Side-chain changes in an antibody Fv against an Enterobacteriaceae cytoplasmic protein

We start with an antibody Fv whose loops sit across helices and neighbouring loops of its target, a cytoplasmic protein from Enterobacteriaceae.

Here is the starting design: VH: EVQLVQSGAEVKKPGESLKISCKGSGYISTGVLIAWVRQMPGKGLEWMGMIVPSSSLIRYSPSFQGQVTISADKSITTAYLQWSSLKASDTAMYYCARTDSPPDPYLAYWGQGTLVTVSS VL: DIVMTQTPLSSPVTLGQPASISCRSSQSLLNFLGDNELSWLQQRPGQPPRLLIYKASNRASGVPDRFSGSGAGTDFTLKISRVEAEDVGVYYCMQNYHSPATFGGGTKVEIK

And here is the target, possibly one domain of the full protein: MEKMGDSLPIILDKAVDFMASTQAFKEYMKQSSVSEHIPEDIPDEKVFFYIQRLNYYRSIYHPIGK

Computed backbone of the complex, before any changes:
Amino acid sequence: MEKMGDSLPIILDKAVDFMASTQAFKEYMKQSSVSEHIPEDIPDEKVFFYIQRLNYYRSIYHPIGK
Amino acid sequence: EVQLVQSGAEVKKPGESLKISCKGSGYISTGVLIAWVRQMPGKGLEWMGMIVPSSSLIRYSPSFQGQVTISADKSITTAYLQWSSLKASDTAMYYCARTDSPPDPYLAYWGQGTLVTVSS
Amino acid sequence: DIVMTQTPLSSPVTLGQPASISCRSSQSLLNFLGDNELSWLQQRPGQPPRLLIYKASNRASGVPDRFSGSGAGTDFTLKISRVEAEDVGVYYCMQNYHSPATFGGGTKVEIK
């Protein structure tokens, strides 16, 4: 059993989740406007996941719309 | 509540163009995803593609790449599916569906469907 | 593309008896959070699809508790504990963890 343990899909999930969390947090702290842009370095297969995670983090940081 | 209202049924001839619509409330929000799903008569569901209107990101299933165009009008929360030249094999029911905002379940809301009939 | 295989294709059931529907994906749907990104949809005759289950086991709003989802990785099951007349229709599993999103072939539940 490898100590890292993660497959490539899982490693990509973690990276994309961090990007989504970071973007939502910057919006909450008003260091960034609400971004409509999907970062170019999001892999095609993770676009759906990025959107899910971004929406999730926005709901935590901005529980009522804007 | 989110509601998705699709444009009415269409009867067309081969070679004609068509643009159908899916209008909803609330998906102006950043990150809302709208999908188009085809159901041929008596058959199952087929993912055609999707759009994230807030980012203008569009993705097609390989089977539909180059066959249809997905678009949206951000100002009125309407997504579109269009053909430049219909074929009889395009006869089907077409659904739009969208994600919930938070929490983020997949395709939580579905339109009523638009029946497209293409016959000579 | 991820292939989603449902069994059975048809499930005739006596009213009040259970039904069980299987879905197998060609790749794991388990994400890094430990969530299985598998949805179940119901399509009643003449109606649009309706979300029943998300993340393998969570019931969508308004879905009766006689519906339950289970499974992990590549193998998933939808169960109806006691089939009612309104449960007649076609049930689809769906994944949107791997691009493009794909559906299972559907399972028709009907009263015999």

Numbering runs sequentially along each chain, without an antibody scheme. Every structure and every effect on binding here is computed, not measured.

Target F48 is surrounded by heavy-chain L33, W47 and Y106 and light-chain N96. The second heavy-chain loop lies along target E36, H37 and I38, and heavy-chain R59 forms a salt bridge with target D44. Light-chain F32 rests against target I10, D13, K14, D17 and F49, and its backbone hydrogen-bonds to D13, as does light-chain Y97. Light-chain N31, L33 and S99 meet target F49, R53 and E45, respectively.

Each mutant is built on, and compared with, the best design so far, which we call the incumbent.

1. We begin with S to D at heavy-chain positions 54 and 55, plus E to L at light-chain position 37. For this mutant, predicted binding is about the same. Heavy-chain D55 gains hydrogen bonds to the backbone of target H37 and I38, but D54 beside it puts a negative charge near target E36, so gain and cost may cancel. The light-chain substitution gives up only faint contacts. We keep the starting design.

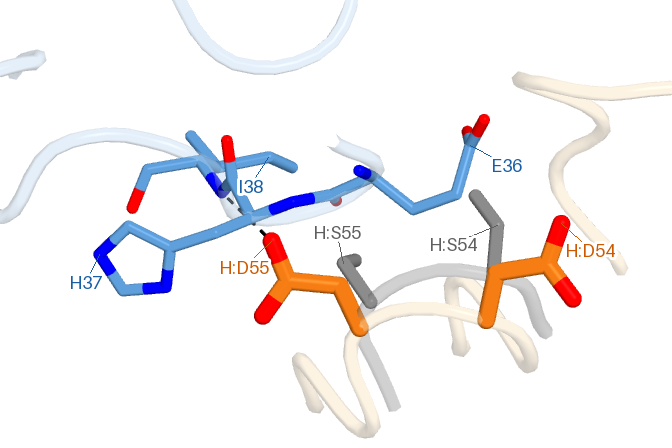
S to D at heavy-chain positions 54 and 55, with old side chains gray, new ones orange, and target E36, H37 and I38 blue. In every panel, a dashed line is a polar contact in that particular model; only those that persist from model to model count as bonds in the text.

2. The mutant is F to R at light-chain position 32; the prediction classes it as affinity-reducing. The ring that covered target I10, K14 and F49 is gone, and no reliable bound structure emerges. Arginine might seem a good partner for target D13 and D17, but perhaps its charge sits poorly beside K14 and the hydrophobic residues.

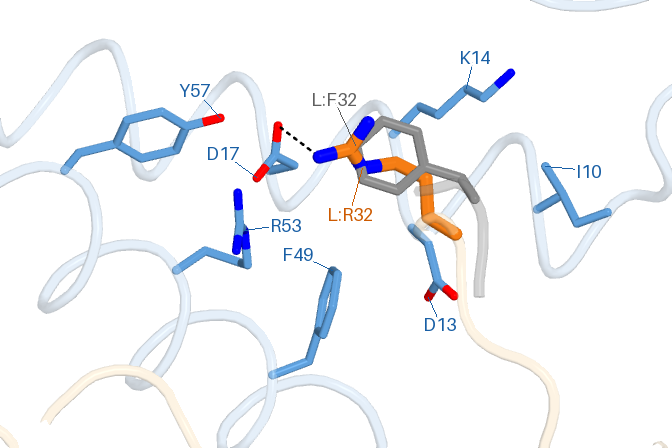
F to R at light-chain position 32, with target I10, D13, K14, D17 and F49.

3. Should the binder carry L to M at heavy-chain position 57, L to A at light-chain position 33 and Y to W at light-chain position 97, its affinity is expected to fall. The original residues touch target I38, R53 and D13, respectively, and tryptophan lacks tyrosine's hydrogen-bonding hydroxyl. The mutant's placement is uncertain, though, and we cannot single out a culprit.

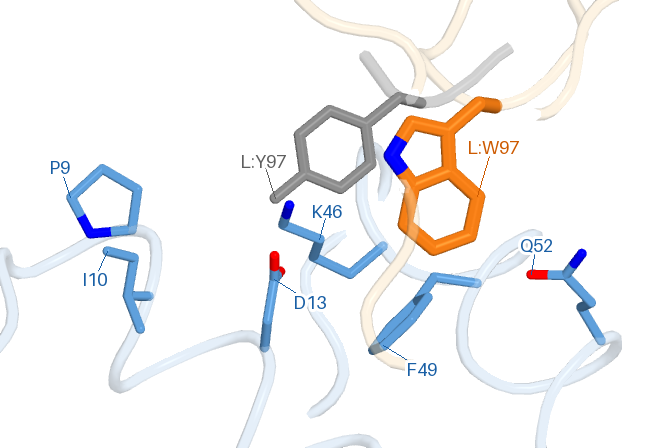
Y to W at light-chain position 97, with target P9, I10, D13, K46 and F49.

4. Now take S to D at position 54, S to I at 55 and T to L at 99, all heavy-chain. In modelled binding, this mutant is on par with the incumbent. Here D54 finds a salt bridge with target R58, I55 lies against target S35 and E36, and L99 grazes target Q52. Light-chain Y97 also gains a hydrogen bond to target K46. Why these additions bring no benefit is unclear.

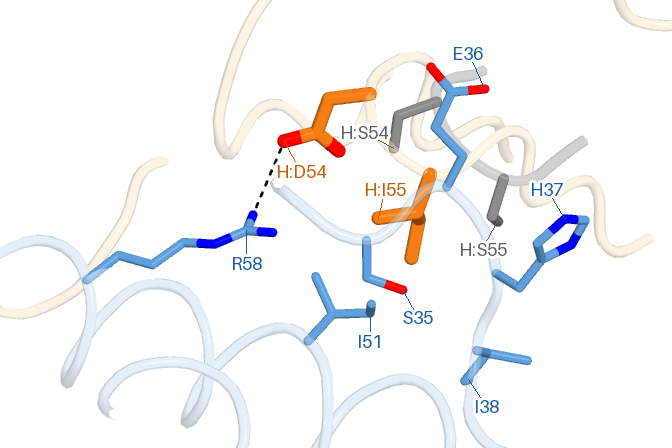
S to D at heavy-chain position 54 and S to I at 55, with target S35, E36 and R58.

5. With G to Y at heavy-chain position 31 and D to T at heavy-chain position 104, the interface is predicted to bind much as before. Glycine only skims target I51 and N55, whereas tyrosine reaches target E36, N55 and R58. The threonine brushes target F48 and Q52. Covering a polar patch with a ring may earn little.

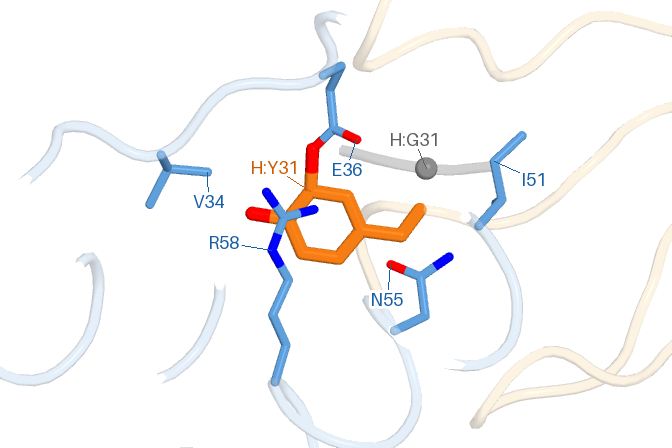
G to Y at heavy-chain position 31, with target E36, N55 and R58.

6. This mutant has N to D at light-chain position 31 and Y to W at light-chain position 97; its computed classification is affinity-reducing. The old residues meet target F49 and D13, and the new ones cannot be placed with confidence. Both mutants with light-chain W97 have now lost ground, which casts suspicion on it, although a new negative charge by target F49 could also hurt.

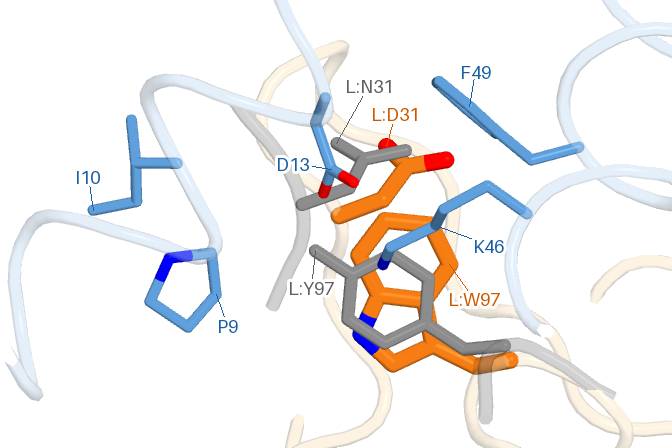
N to D at light-chain position 31 and Y to W at 97, with target D13, K46 and F49.

7. Should the binder carry F to Y at light-chain position 32, its predicted affinity holds steady. Tyrosine keeps the backbone hydrogen bond to target D13 and the contacts with K14, D17 and F49, while losing I10. The site apparently accepts the extra hydroxyl without rewarding it.

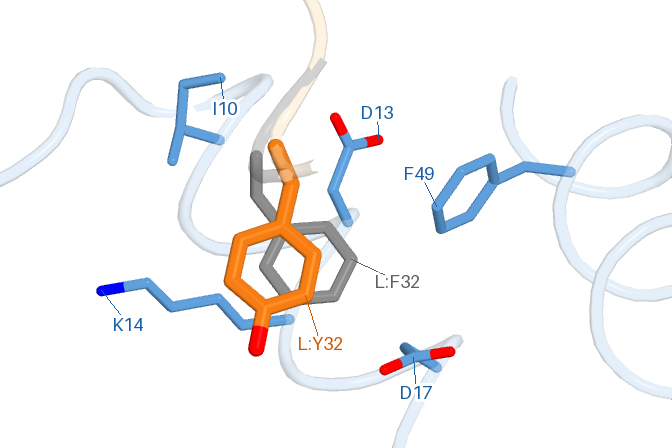
F to Y at light-chain position 32, with target I10, D13, K14, D17 and F49.

8. What about F to I at light-chain position 32? In predicted binding, it is level with the incumbent. Isoleucine still touches target I10, D13, K14 and F49, but loses D17 and the backbone hydrogen bond. Heavy-chain L57, P103 and D104 pick up target I51, N55 and Q52, respectively, perhaps compensating. So an aromatic ring seems dispensable here.

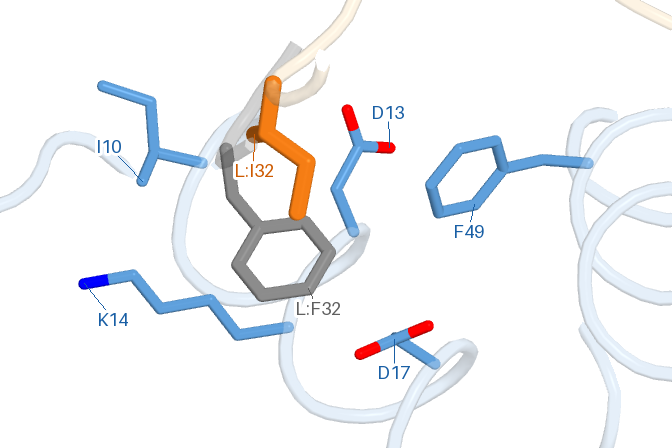
F to I at light-chain position 32, with target I10, D13, K14, D17 and F49.

9. Next come T to F at heavy-chain position 30, L to V at heavy-chain position 57 and L to W at light-chain position 30. The modelled interface binds about as well as before. Phenylalanine replaces glancing contacts with packing against target E36, L54 and R58, valine keeps target I38 and adds V47, and tryptophan only grazes target I10. The added bulk brings no evident return, and the starting design remains the incumbent.

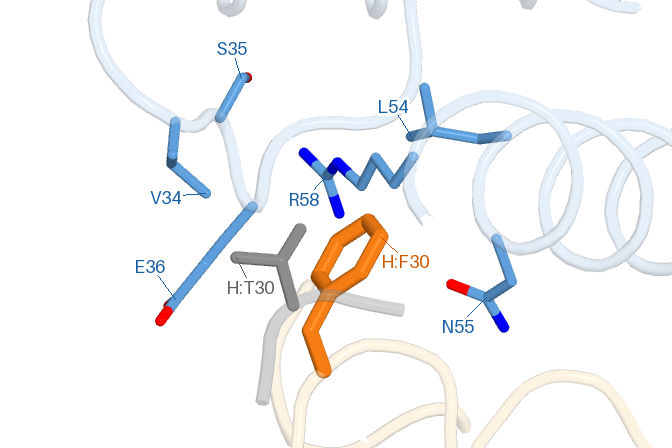
T to F at heavy-chain position 30, with target E36, L54 and R58.

10. The mutant is T to E at heavy-chain position 99 with F to S at light-chain position 32; the prediction classes it as affinity-enhancing. Glutamate presses against target F48, which threonine hardly reached. Serine gives up target D17 and F49 but keeps I10, D13, K14 and the backbone hydrogen bond. Closer packing at target F48 could help, as could a small polar residue among charged ones, but neither substitution is tested alone. We carry both forward.

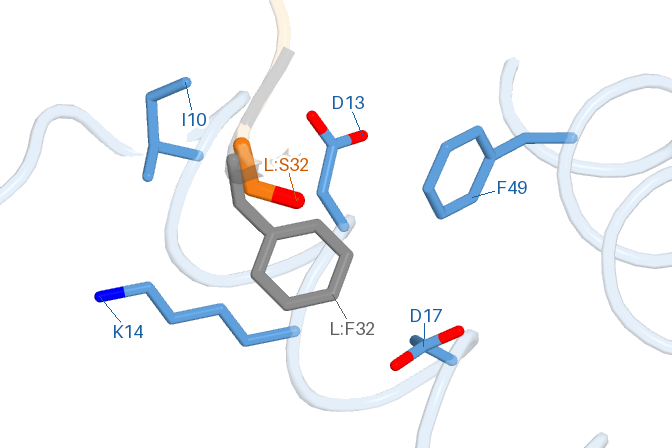
F to S at light-chain position 32, with target I10, D13, K14, D17 and F49.

11. Should the binder carry V to L at heavy-chain position 32, its affinity is expected to rise. Valine has no consistent contact, and leucine only brushes target N55, so the effect is probably indirect. Heavy-chain G31 gains a backbone hydrogen bond to target N55, and heavy-chain W47 and S55 settle against target F48 and E36, although heavy-chain E99 loses its packing there against F48. The longer side chain may reposition its loop. This is our new incumbent.

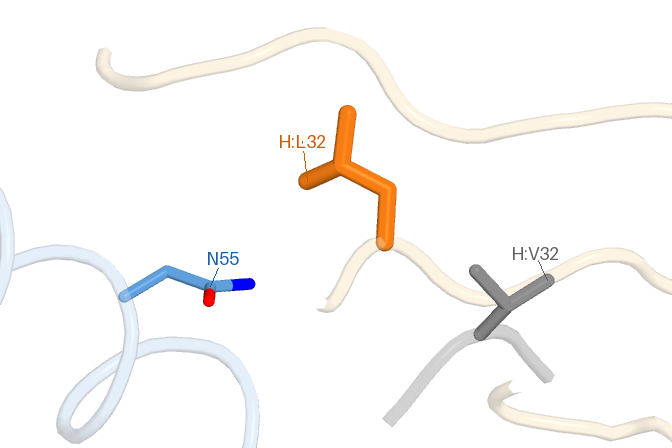
V to L at heavy-chain position 32, with target N55.

12. Now consider P to F at heavy-chain position 103, with N to Q at light-chain position 96 and S to A at light-chain position 99. In predicted binding, this mutant is superior to the incumbent. Where proline had no lasting contact, phenylalanine lies against target N55, Y56 and S59, and its backbone hydrogen-bonds to Q52. Heavy-chain P102 gains a backbone hydrogen bond to target N55, and heavy-chain P105 meets target Q52. Both light-chain sites keep their contacts. Lost are the heavy-chain R59 salt bridge, heavy-chain Y106's contact with target F48 and light-chain E37's hydrogen bond to target Q52. The contacts change most around the phenylalanine, but the gain belongs to the set, and we keep all three substitutions.

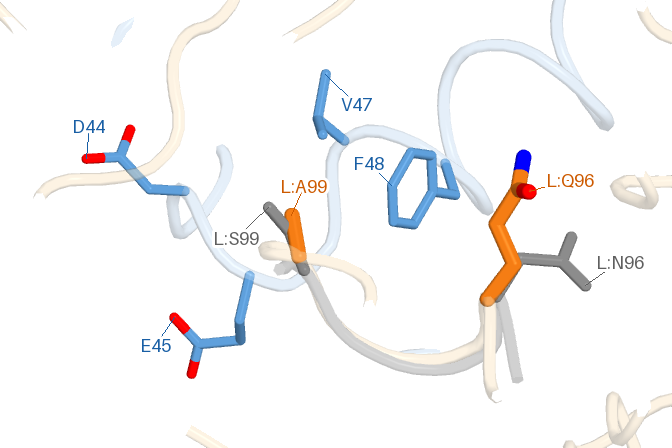
N to Q at light-chain position 96 and S to A at 99, with target E45 and F48.

13. For the mutant with L to P at heavy-chain position 57, N to T at light-chain position 31 and A to R at light-chain position 99, computed binding is far worse. In the incumbent, the leucine covers target I38 and I51, the asparagine meets F49, and the alanine sits backbone to backbone with E45. No dependable structure emerges for the mutant. Proline might distort its loop, or arginine might crowd a close approach.

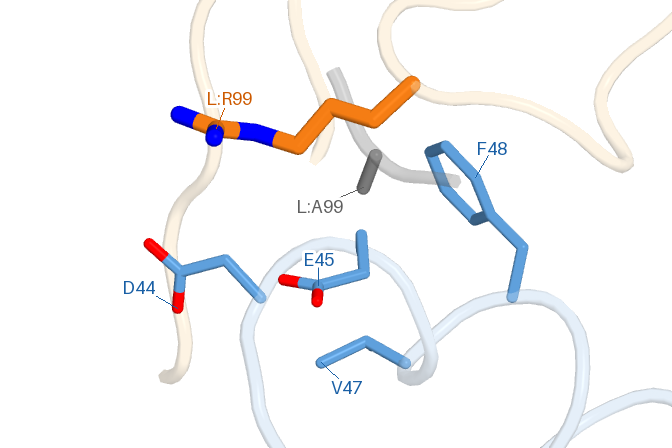
A to R at light-chain position 99, with target D44, E45, V47 and F48.

14. The mutant is P to V at heavy-chain position 105; its predicted class is affinity-neutral. Valine keeps target Q52 and adds F48, and heavy-chain R59 regains its salt bridge with target D44. The proline ring seems unnecessary, yet the extra contacts yield no clear gain, so the incumbent stays.

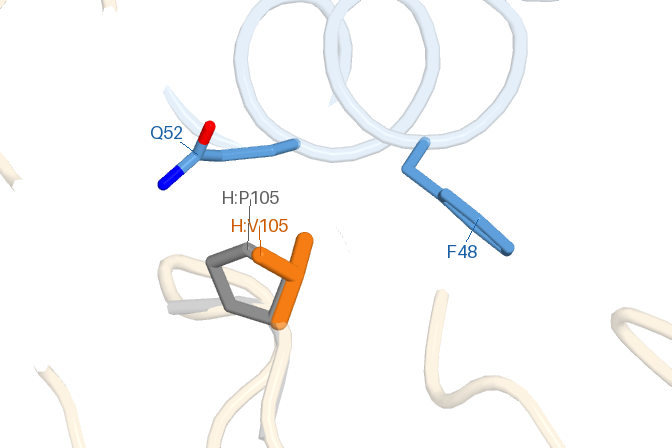
P to V at heavy-chain position 105, with target F48 and Q52.

15. Should the binder carry L to T at heavy-chain position 57, its modelled affinity stays about level. The shorter threonine holds target I38 but no longer reaches I51, and heavy-chain M50 loses that same contact. This part of the interface appears forgiving. We keep leucine.

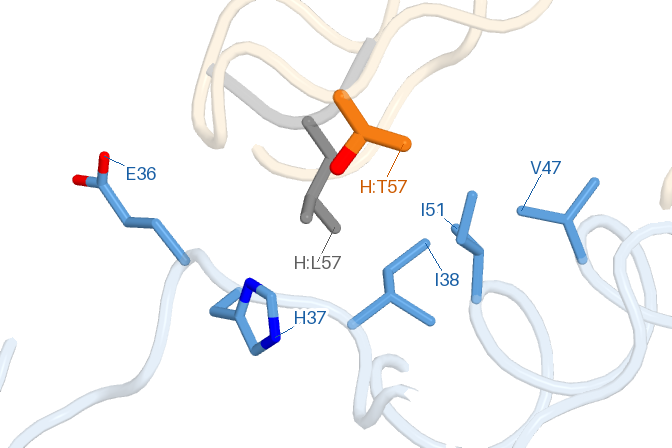
L to T at heavy-chain position 57, with target I38, V47 and I51.

16. Take S to F at light-chain position 32 with A to Y at light-chain position 99. In predicted binding, this mutant is far inferior to the incumbent. Phenylalanine recovers target D17 and F49, while tyrosine adds target D44 and keeps the backbone hydrogen bond with E45. Elsewhere, heavy-chain M50 loses target I51 and light-chain L33 loses target F49. The added bulk may shift how the Fv sits, but these contacts hardly account for so large a drop.

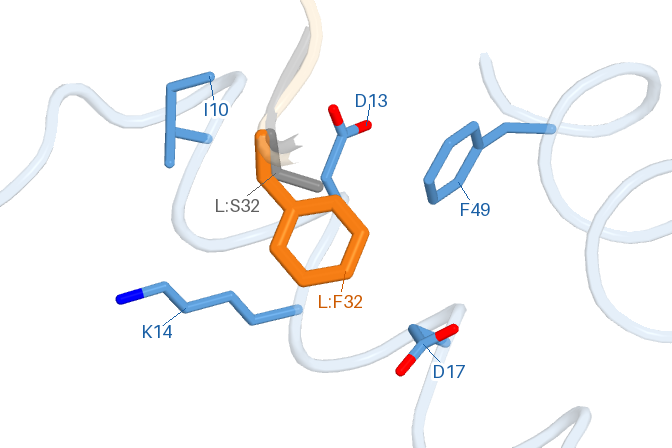
S to F at light-chain position 32, with target I10, D13, K14, D17 and F49.

17. With G to T at heavy-chain position 31, F to D at heavy-chain position 103 and N to I at light-chain position 31, the interface is predicted to bind far worse. Threonine preserves the backbone hydrogen bond to target N55. Aspartate keeps target Q52 and Y56 but loses N55 and S59, and isoleucine only skims target F49. Heavy-chain P102 also loses its hydrogen bond, and heavy-chain M50 leaves target I51. Trading a ring for a short, charged side chain plausibly contributes, though the substitutions cannot be separated.

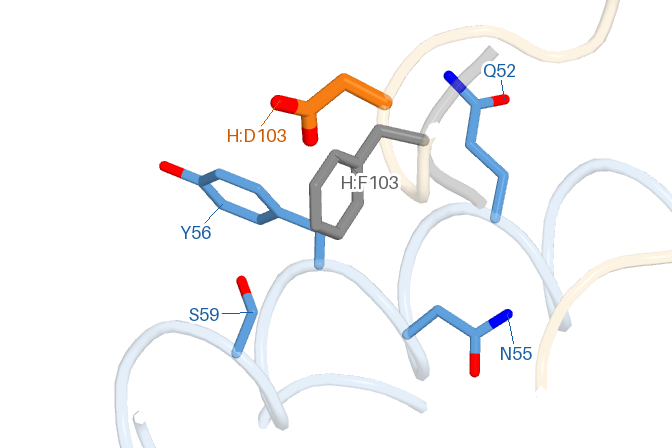
F to D at heavy-chain position 103, with target Q52, N55, Y56 and S59.

The best design overall is therefore mutant 12, carrying heavy-chain L32, E99 and F103 and light-chain S32, Q96 and A99. It is predicted to bind far better than the start, with moderate confidence in the modelled interface.

Here is its sequence: VH: EVQLVQSGAEVKKPGESLKISCKGSGYISTGLLIAWVRQMPGKGLEWMGMIVPSSSLIRYSPSFQGQVTISADKSITTAYLQWSSLKASDTAMYYCAREDSPFDPYLAYWGQGTLVTVSS VL: DIVMTQTPLSSPVTLGQPASISCRSSQSLLNSLGDNELSWLQQRPGQPPRLLIYKASNRASGVPDRFSGSGAGTDFTLKISRVEAEDVGVYYCMQQYHAPATFGGGTKVEIK

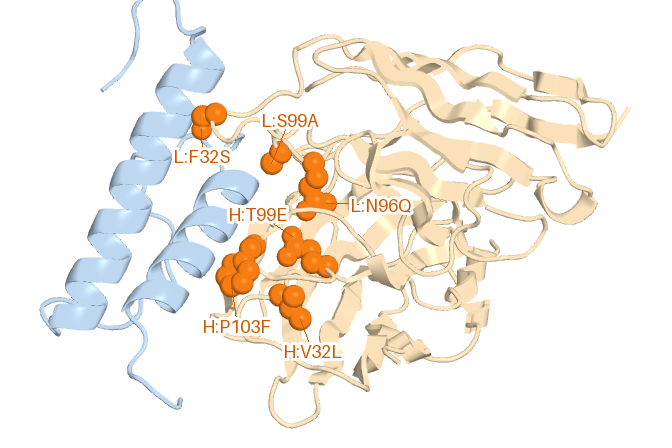
The whole final complex, with the target pale blue, the binder pale orange and side chains that differ from the start as orange spheres.

So what does this target want? The predictions favor a largely hydrophobic surround for target F48, supplied by heavy-chain L33, W47 and M50 and light-chain Q96, A99 and A101. Along the target helix from Q52 to S59, they favor backbone hydrogen bonds from heavy-chain G31, P102 and F103, with the phenylalanine ring lying against the helix. Leucine at heavy-chain position 32 seems to support that arrangement, and it is the only improvement tested alone.

On the light chain, S32 and Y97 hydrogen-bond to target D13, Y97 and H98 to target K46, and A99 to the backbone of target E45. The predictions favor small residues at light-chain positions 32 and 99, although 32 also tolerates phenylalanine, tyrosine and isoleucine in the starting design.

They disfavor arginine at light-chain position 32. Less certainly, since these changes come only in combinations, they disfavor replacing light-chain N31, tryptophan at light-chain 97, bulky residues at light-chain 99, proline at heavy-chain 57 and aspartate at heavy-chain 103. Extra contacts around target E36 and R58 bring no predicted gain in the mutants tried.